Design review of an antibody Fv against CutA

The surface this antibody covers on the divalent-cation tolerance protein CutA, from a Gemmatimonadota bacterium, consists of two helical stretches and their neighbouring loops. It mixes acidic side chains and arginines with exposed leucine, alanine and proline. Every structure and change in binding described here is a computational prediction, not an experimental observation.

Target sequence: MPIESRRSTAWWRRRQSPVPERSVRIVFVSGPDAETLQSMGRVLVEEGLAACVNVFPGITSVYRWEGETRVEPECMAMIKTTEGCVQAVRLRVADLHPYDVPEFVAVKVAEGSPAYLRWVRESVTDGSGDGEA

Starting Fv: VH: DVQLQESGPSLVKPSQTLSLTCSVTGDSIENKMGSWIRKFPGNRLEYMGYVTFSDYKRYNPSLKSRISITRDTSKNQYYLDLNSVTTEDTATYYCANSKGRYWGQGTLVTVSA VL: DIVLTQSPATLSVTPGNSVSLSCRASQSVLKLLHWYQQKSHESPRLLIKFTSFLASGIPSRFSGSGSGTDFTLSINSVETEDFGMYFCQQLDYSPYTFGGGTKLEIK

Folding the sequences together gives this model.
Amino acid sequence: MPIESRRSTAWWRRRQSPVPERSVRIVFVSGPDAETLQSMGRVLVEEGLAACVNVFPGITSVYRWEGETRVEPECMAMIKTTEGCVQAVRLRVADLHPYDVPEFVAVKVAEGSPAYLRWVRESVTDGSGDGEA
Amino acid sequence: DVQLQESGPSLVKPSQTLSLTCSVTGDSIENKMGSWIRKFPGNRLEYMGYVTFSDYKRYNPSLKSRISITRDTSKNQYYLDLNSVTTEDTATYYCANSKGRYWGQGTLVTVSA
Amino acid sequence: DIVLTQSPATLSVTPGNSVSLSCRASQSVLKLLHWYQQKSHESPRLLIKFTSFLASGIPSRFSGSGSGTDFTLSINSVETEDFGMYFCQQLDYSPYTFGGGTKLEIK
């Protein structure tokens, strides 16, 4: 009887990487002022939808709208969460954000400190029962 | 379009539990949050609390020992339970979405012997 | 709890004139304040989001301003359908409290 199949099945699978929905995401959301984004960030963290929200108080948005190039001062929120929470974050941002269609862009985290990425995953609610609020 | 409708008893006796249902049509509540608000005689509005799509709950501290807000996504409903009611709980009860854009029509609940 | 004080309690106005309604918060709520209209036998209707953003379908004669603790709803050239109750609501800290209301009535 091959010992290798028992060892690789039981041993390796107990130490598997997190499921894909727990992969870390960074979400960028622009807004009209820092205080609005800070209040939004507080709600996201309190509700277990984000581990952390960084607010950048000054950005300049440059874009085309109705045939004109526009230059607008804004602020930016950087939201650390998981793939499984991104849709929940988007829906909650829609509730908390003054714009009808706020900028919402999620990016995958290719690499990071293992301890930091683990902290992000542990800080959000995924509905599995190990993230109770 | 999204519609919310409150239902439940219009008369409740003191010391009983007031139980209301908010039925939502036109969209799934799976990815939404819901809140309960009541309006007392004399036009005073009170925010009672909310439940999110991840089952996070936040209640008005003045009600927190008596209130429960829950949901059932398979029925597309929110629920309000308010324990140990008194005549001071007589009000029109509303459910609403978190944006305040969609409100139910309201249901008057009278608490009297 | 954050207390919102609306003034005046009743405001009488002749149609065609402009009015301003005040909402004052007991502590800063940043710009996280909504305004609602409620007519008799109706549910509240959202007018202004986040201090100054006009809600969908609301006429441009409505506008909002302020920040921190002091907020104003302005109605330019009041029309007869504008009479009713007006409430502010803060959205900074739960419980998301409401003001006591201002009744806008015909003079």

Numbering is sequential along each chain. Binder residues carry VH or VL, and unlabelled residues belong to CutA. Each variant is built on the incumbent, the best design so far, which is initially the starting Fv.

The first variant combines VH p.Phe53Leu, VH p.Tyr56Asp, VL p.Phe50Tyr and VL p.Tyr93Asp. VH Phe53 lies against Ala88, Leu91 and Arg92, VH Tyr56 against Glu47, VL Phe50 against Leu96, His97 and Pro98, and VL Tyr93 against Arg42. As a result of these swaps, predicted affinity drops sharply. The model cannot place the variant reliably. Lost aromatic packing and a new carboxylate near Glu47 are plausible causes.

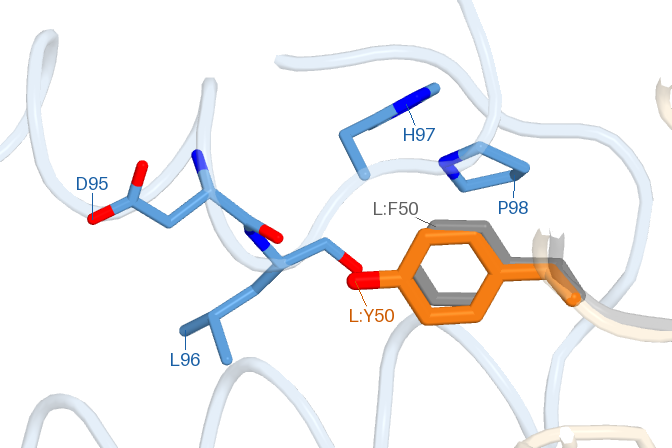
VL p.Phe50Tyr, overlaid on the earlier pose near Leu96, His97 and Pro98, with the old side chain gray, the new one orange and target residues blue. These views use one predicted model apiece and draw its polar contacts as dashes; a bond that most other predictions lack is treated as absent in the text.

VL p.Phe50Tyr is next paired with VH p.Lys99Thr, replacing the ring beside Pro98 and a lysine resting on Ala94 and Asp95. The prediction for this pair is a weaker binder. Its orientation is uncertain, but the added hydroxyl may fit poorly, or threonine may be too short to reach the helix.

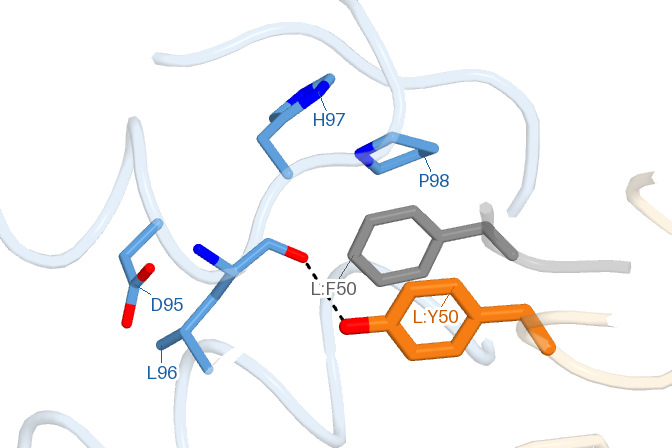
VL p.Phe50Tyr beside Asp95, Leu96, His97 and Pro98.

Another variant carries VH p.Phe53Lys, VL p.Leu30Ile, VL p.Asp92Ile and VL p.Tyr93Asp. VH Phe53 covers the Leu91 patch, VL Leu30 touches Glu35, and VL Tyr93 leans on Arg42. VL Asp92 hydrogen-bonds to Ser39 and holds Arg42 through a salt bridge and a backbone hydrogen bond. Against the incumbent, the set greatly lowers modelled affinity. No dependable complex emerges. Lysine near Arg92 could be repelled, and isoleucine cannot reproduce the aspartate's polar side-chain contacts.

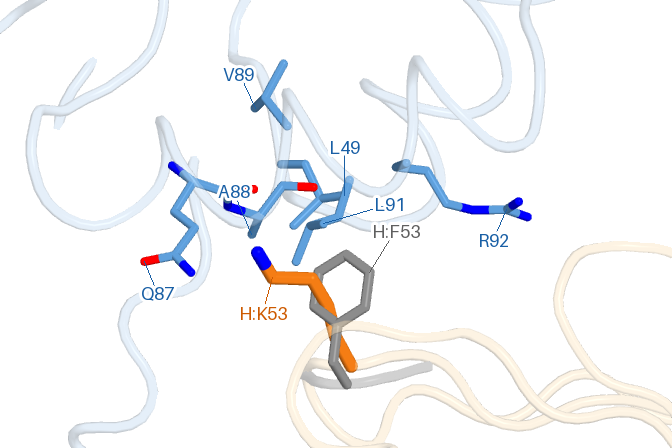
VH p.Phe53Lys, overlaid on the earlier pose near Ala88, Leu91 and Arg92.

VL p.Leu30Phe and VL p.Asp92His change the leucine on Glu35 and the aspartate linking Ser39 and Arg42. With these swaps, computed affinity increases, and the variant becomes the incumbent. VL Phe30 still meets Glu35. VL His92 keeps the backbone bond to Arg42, trades the salt bridge for a hydrogen bond and releases Ser39. That salt bridge appears dispensable, and the larger ring may pack better, though neither swap is tested alone.

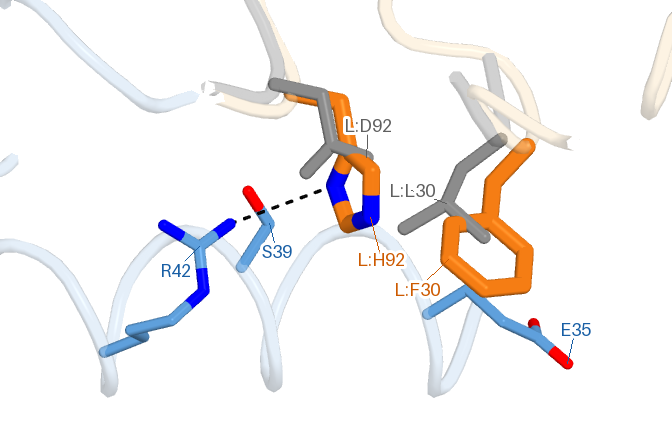
VL p.Asp92His and VL p.Leu30Phe with Glu35, Ser39 and Arg42.

The reversals VL p.Phe30Leu and VL p.His92Asp, at Glu35 and Arg42, come with VH p.Ser54Ile and VL p.Tyr93Arg. VH Ser54 only grazes Gly129, while VL Tyr93 rests on Arg42. The model marks this as probably a worse binder, and it is set aside. VH Ile54 gains packing against Leu49 and Gly127 and a main-chain hydrogen bond with Gly129, and the salt bridge returns. However, VL Arg93 puts positive charge beside Arg42. That repulsion and the reversals plausibly outweigh the gains.

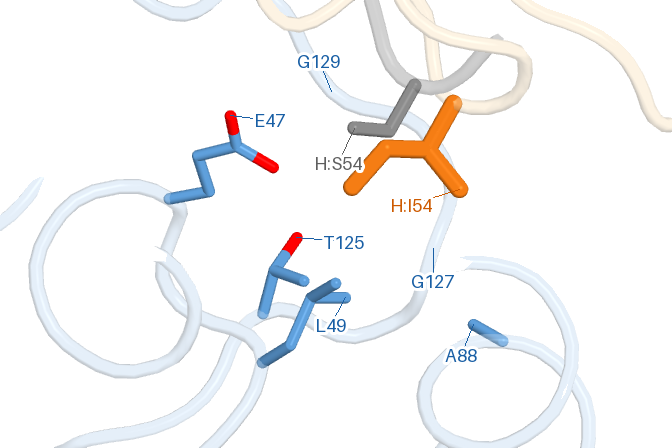
VH p.Ser54Ile near Leu49, Gly127 and Gly129.

VH p.Tyr50Asp and VL p.His92Phe replace a tyrosine that touches and hydrogen-bonds to Glu47 and the histidine bonded to Arg42. Relative to the incumbent, they lower predicted affinity steeply. There is no trustworthy structure to inspect, but aspartate would probably repel Glu47, and a phenylalanine side chain cannot supply histidine's hydrogen bond.

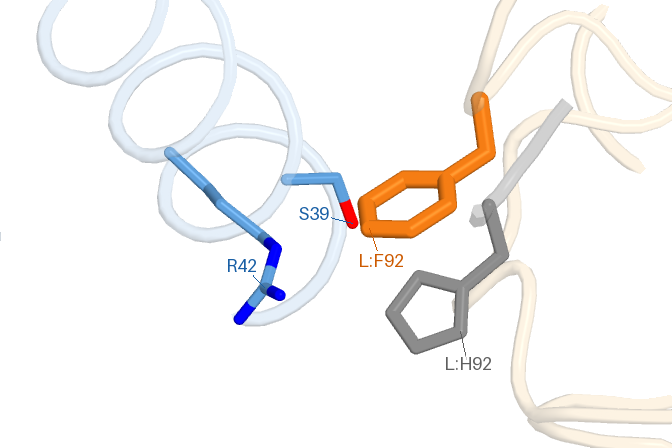
VL p.His92Phe beside Ser39 and Arg42.

VH p.Tyr56Phe and VL p.Tyr93Leu alter the tyrosine now lying across Glu46 and Glu47 and the one on Arg42. Expected affinity rises as a result, and both are carried forward. VH Phe56 keeps the glutamates and reaches Gly131, VL Leu93 only brushes Arg42, and VH Ser98 loosens from Asp95. The VH ring seems to pack adequately without its hydroxyl, but the contacts do not clearly explain the gain.

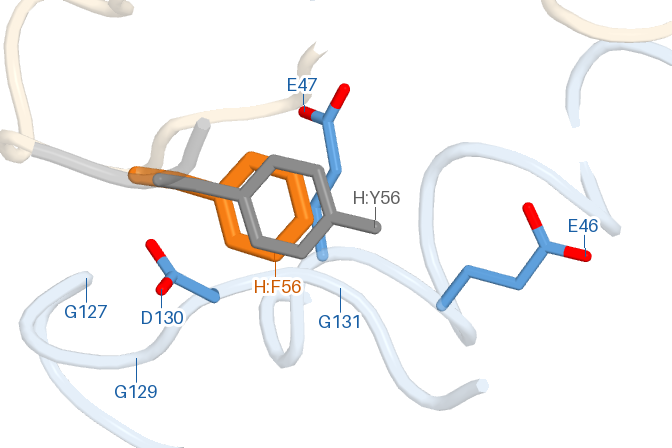
VH p.Tyr56Phe with Glu46, Glu47, Asp130 and Gly131.

The next variant joins VH p.Met33Ser, VH p.Ser98Ala, VL p.Lys31Arg and VL p.Leu32Val. In the incumbent, VH Met33 sits against Asp95, which VH Ser98 skims. VL Lys31 just reaches Asp33, and VL Leu32 contacts Thr36 and Ser39. The computed verdict is a stronger binder, making this the incumbent. VH Ser33 hydrogen-bonds to Asp95, VH Ala98 packs against it, and VL Arg31 forms a salt bridge with Asp33. VL Val32 largely withdraws, while VL Phe30 gains Gln38, VL Phe53 gains Pro32 and VL His92 bonds to Ser39. Smaller side chains may let the surfaces settle closer, helped by the new polar pairings.

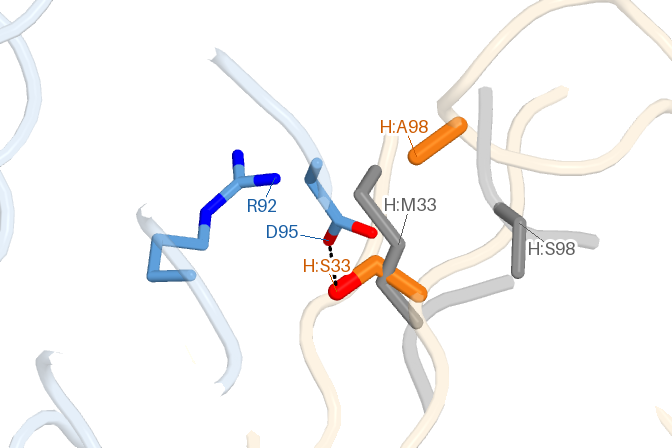
VH p.Met33Ser and VH p.Ser98Ala near Arg92 and Asp95.

VH p.Gly34Phe changes a residue with no lasting target contact, and VH p.Ser54Thr a serine that now touches Gly127 and hydrogen-bonds to its backbone. Compared with the incumbent, the pair raises predicted affinity and is retained. VH Thr54 touches Gly127 without the hydrogen bond, and VH Phe34 still makes no steady contact. The interface does not account for this result; an effect on packing within VH is one possibility.

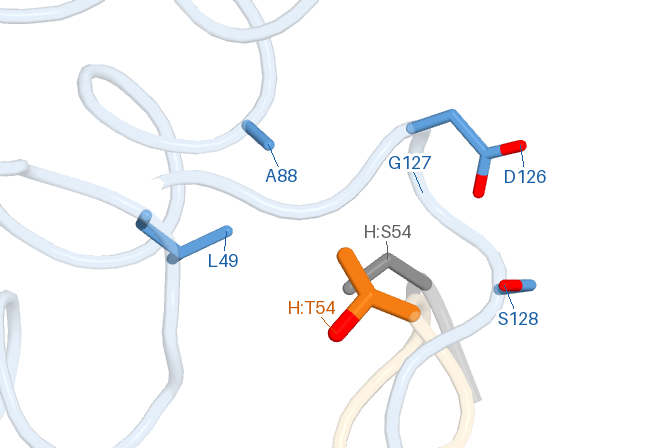
VH p.Ser54Thr beside Leu49, Gly127 and Ser128.

VH p.Phe53Trp and VL p.Phe30Tyr enlarge the ring on Ala88, Leu91 and Arg92 and the ring on Glu35 and Gln38. In consequence, modelled affinity decreases, and the incumbent stands. VH Trp53 picks up Gln87 but loses Arg92, and VL Tyr30 loses Gln38. Phenylalanine may be the better fit at one or both sites.

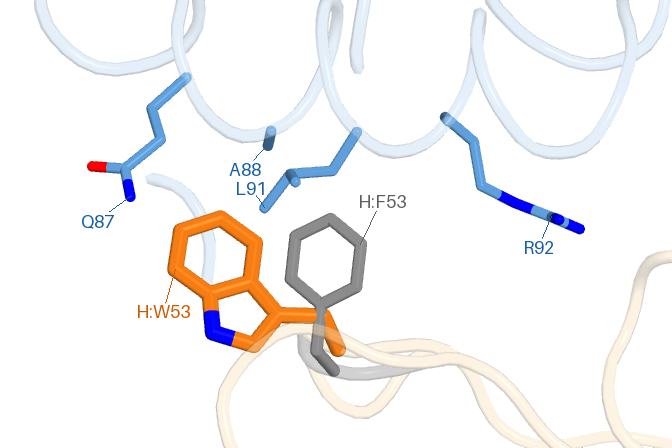
VH p.Phe53Trp with Gln87, Ala88, Leu91 and Arg92.

VH p.Glu30Ile and VH p.Asn31Asp replace a glutamate without a stable target partner and an asparagine touching Leu91. The prediction is a roughly neutral change, so neither is kept. VH Ile30 remains unengaged and VH Asp31 only grazes Leu91, suggesting that this edge contributes little.

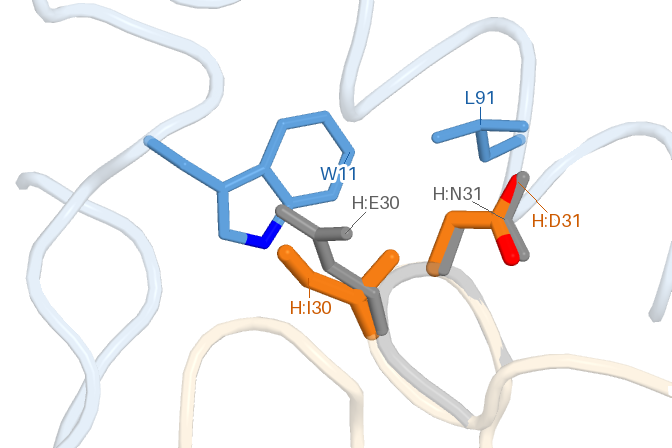
VH p.Asn31Asp and VH p.Glu30Ile with Trp11 and Leu91, the old binder overlaid on the new pose.

VH p.Asp55Leu, VH p.Phe56Tyr, VH p.Arg58Leu and VL p.Phe50Val arrive together. VH Asp55 skims Ser128 and Gly129, VH Phe56 covers Glu46, Glu47 and Asp130, and VH Arg58 forms a salt bridge with Glu46. VL Phe50 spans Thr36, Leu96, His97 and Pro98. Taking the incumbent as baseline, the swaps cut computed affinity severely. VH Leu55 brushes Gly127, VH Tyr56 loses Asp130, VH Leu58 disengages, and VL Val50 keeps only Thr36 and Pro98. VL Phe30 also releases Gln38, and VL His92 releases Ser39. The missing salt bridge and VL ring are likely contributors, though their shares cannot be separated.

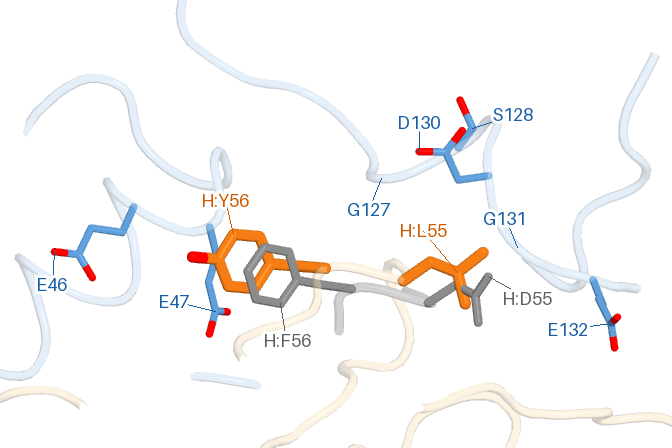
VH p.Phe56Tyr and VH p.Asp55Leu near Glu46, Glu47, Gly127 and Asp130.

VH p.Asn31Asp, at the Leu91 contact, is then combined with VH p.Arg58Lys, at the Glu46 salt bridge. After these swaps, predicted affinity holds about level, and the incumbent stays. VH Asp31 touches Leu91 and VH Lys58 preserves the bridge, although VH Thr54 loses Gly127 and VH Phe56 loses Asp130. Either positive side chain appears to suit Glu46.

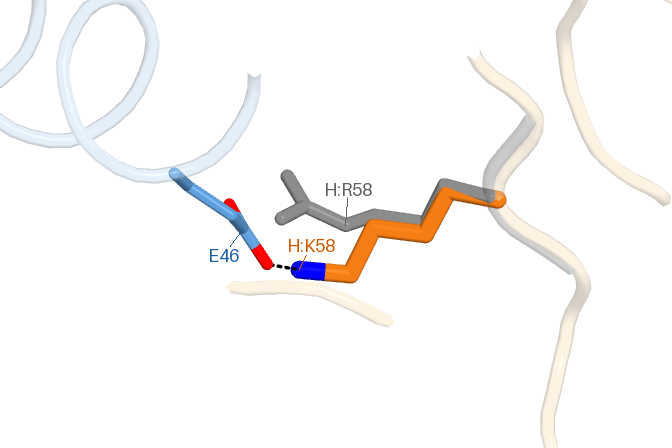
VH p.Arg58Lys beside Glu46.

VH p.Asn31Asp also accompanies VL p.Leu91Gly, changing the asparagine on Leu91 and a binder leucine with no persistent target contact. The model reads this as probably neutral for binding, and the pair is not adopted. VH Asp31 maintains its contact and VL Gly91 gains none, consistent with both positions being tolerant.

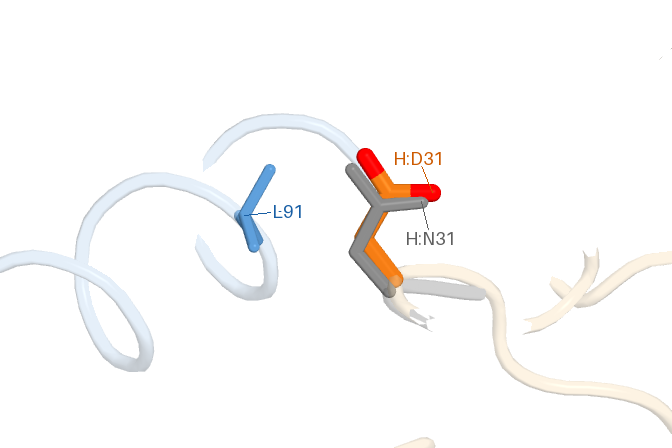
VH p.Asn31Asp beside target Leu91.

The best design overall is the incumbent established by VH p.Gly34Phe and VH p.Ser54Thr. It also carries VH Ser33, VH Phe56, VH Ala98, VL Phe30, VL Arg31, VL Val32, VL His92 and VL Leu93. It has a confidently modelled interface and is predicted to bind far better than the starting Fv.

Final Fv: VH: DVQLQESGPSLVKPSQTLSLTCSVTGDSIENKSFSWIRKFPGNRLEYMGYVTFTDFKRYNPSLKSRISITRDTSKNQYYLDLNSVTTEDTATYYCANAKGRYWGQGTLVTVSA VL: DIVLTQSPATLSVTPGNSVSLSCRASQSVFRVLHWYQQKSHESPRLLIKFTSFLASGIPSRFSGSGSGTDFTLSINSVETEDFGMYFCQQLHLSPYTFGGGTKLEIK

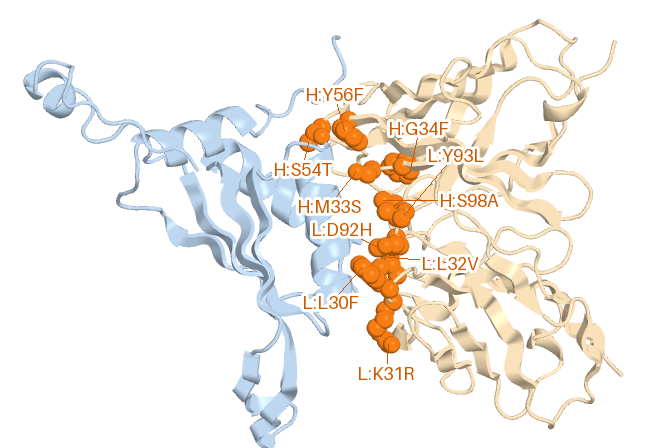
The whole final complex, with CutA pale blue, the binder pale orange and side chains that differ from the start as orange spheres.

The predictions favor aromatic packing supported by complementary charges, although every swap was assessed alongside others. Phenylalanines carry much of the interface: VH Phe53 on Ala88, Leu91 and Arg92, VL Phe50 and VL Phe53 around Pro98, VH Phe56 across Glu46 and Glu47, and VL Phe30 on Glu35 and Gln38. The target's acids pair with arginine or lysine at VH 58 for Glu46, VL Arg31 for Asp33, and the unvaried VL Lys49 for Asp100. The favored design also has hydrogen bonds from VH Tyr50 to Glu47 and VL His92 to Ser39, small residues at VH 33 and VH 98 near Asp95, and an uncharged VL 93 beside Arg42.

The same predictions argue against acids facing Glu47, positive charges beside Arg42 or Arg92, and aspartate at VL 93. They also favor leaving VH Phe53 and VL Phe50 in place, since every variant that replaces either is expected to bind more weakly.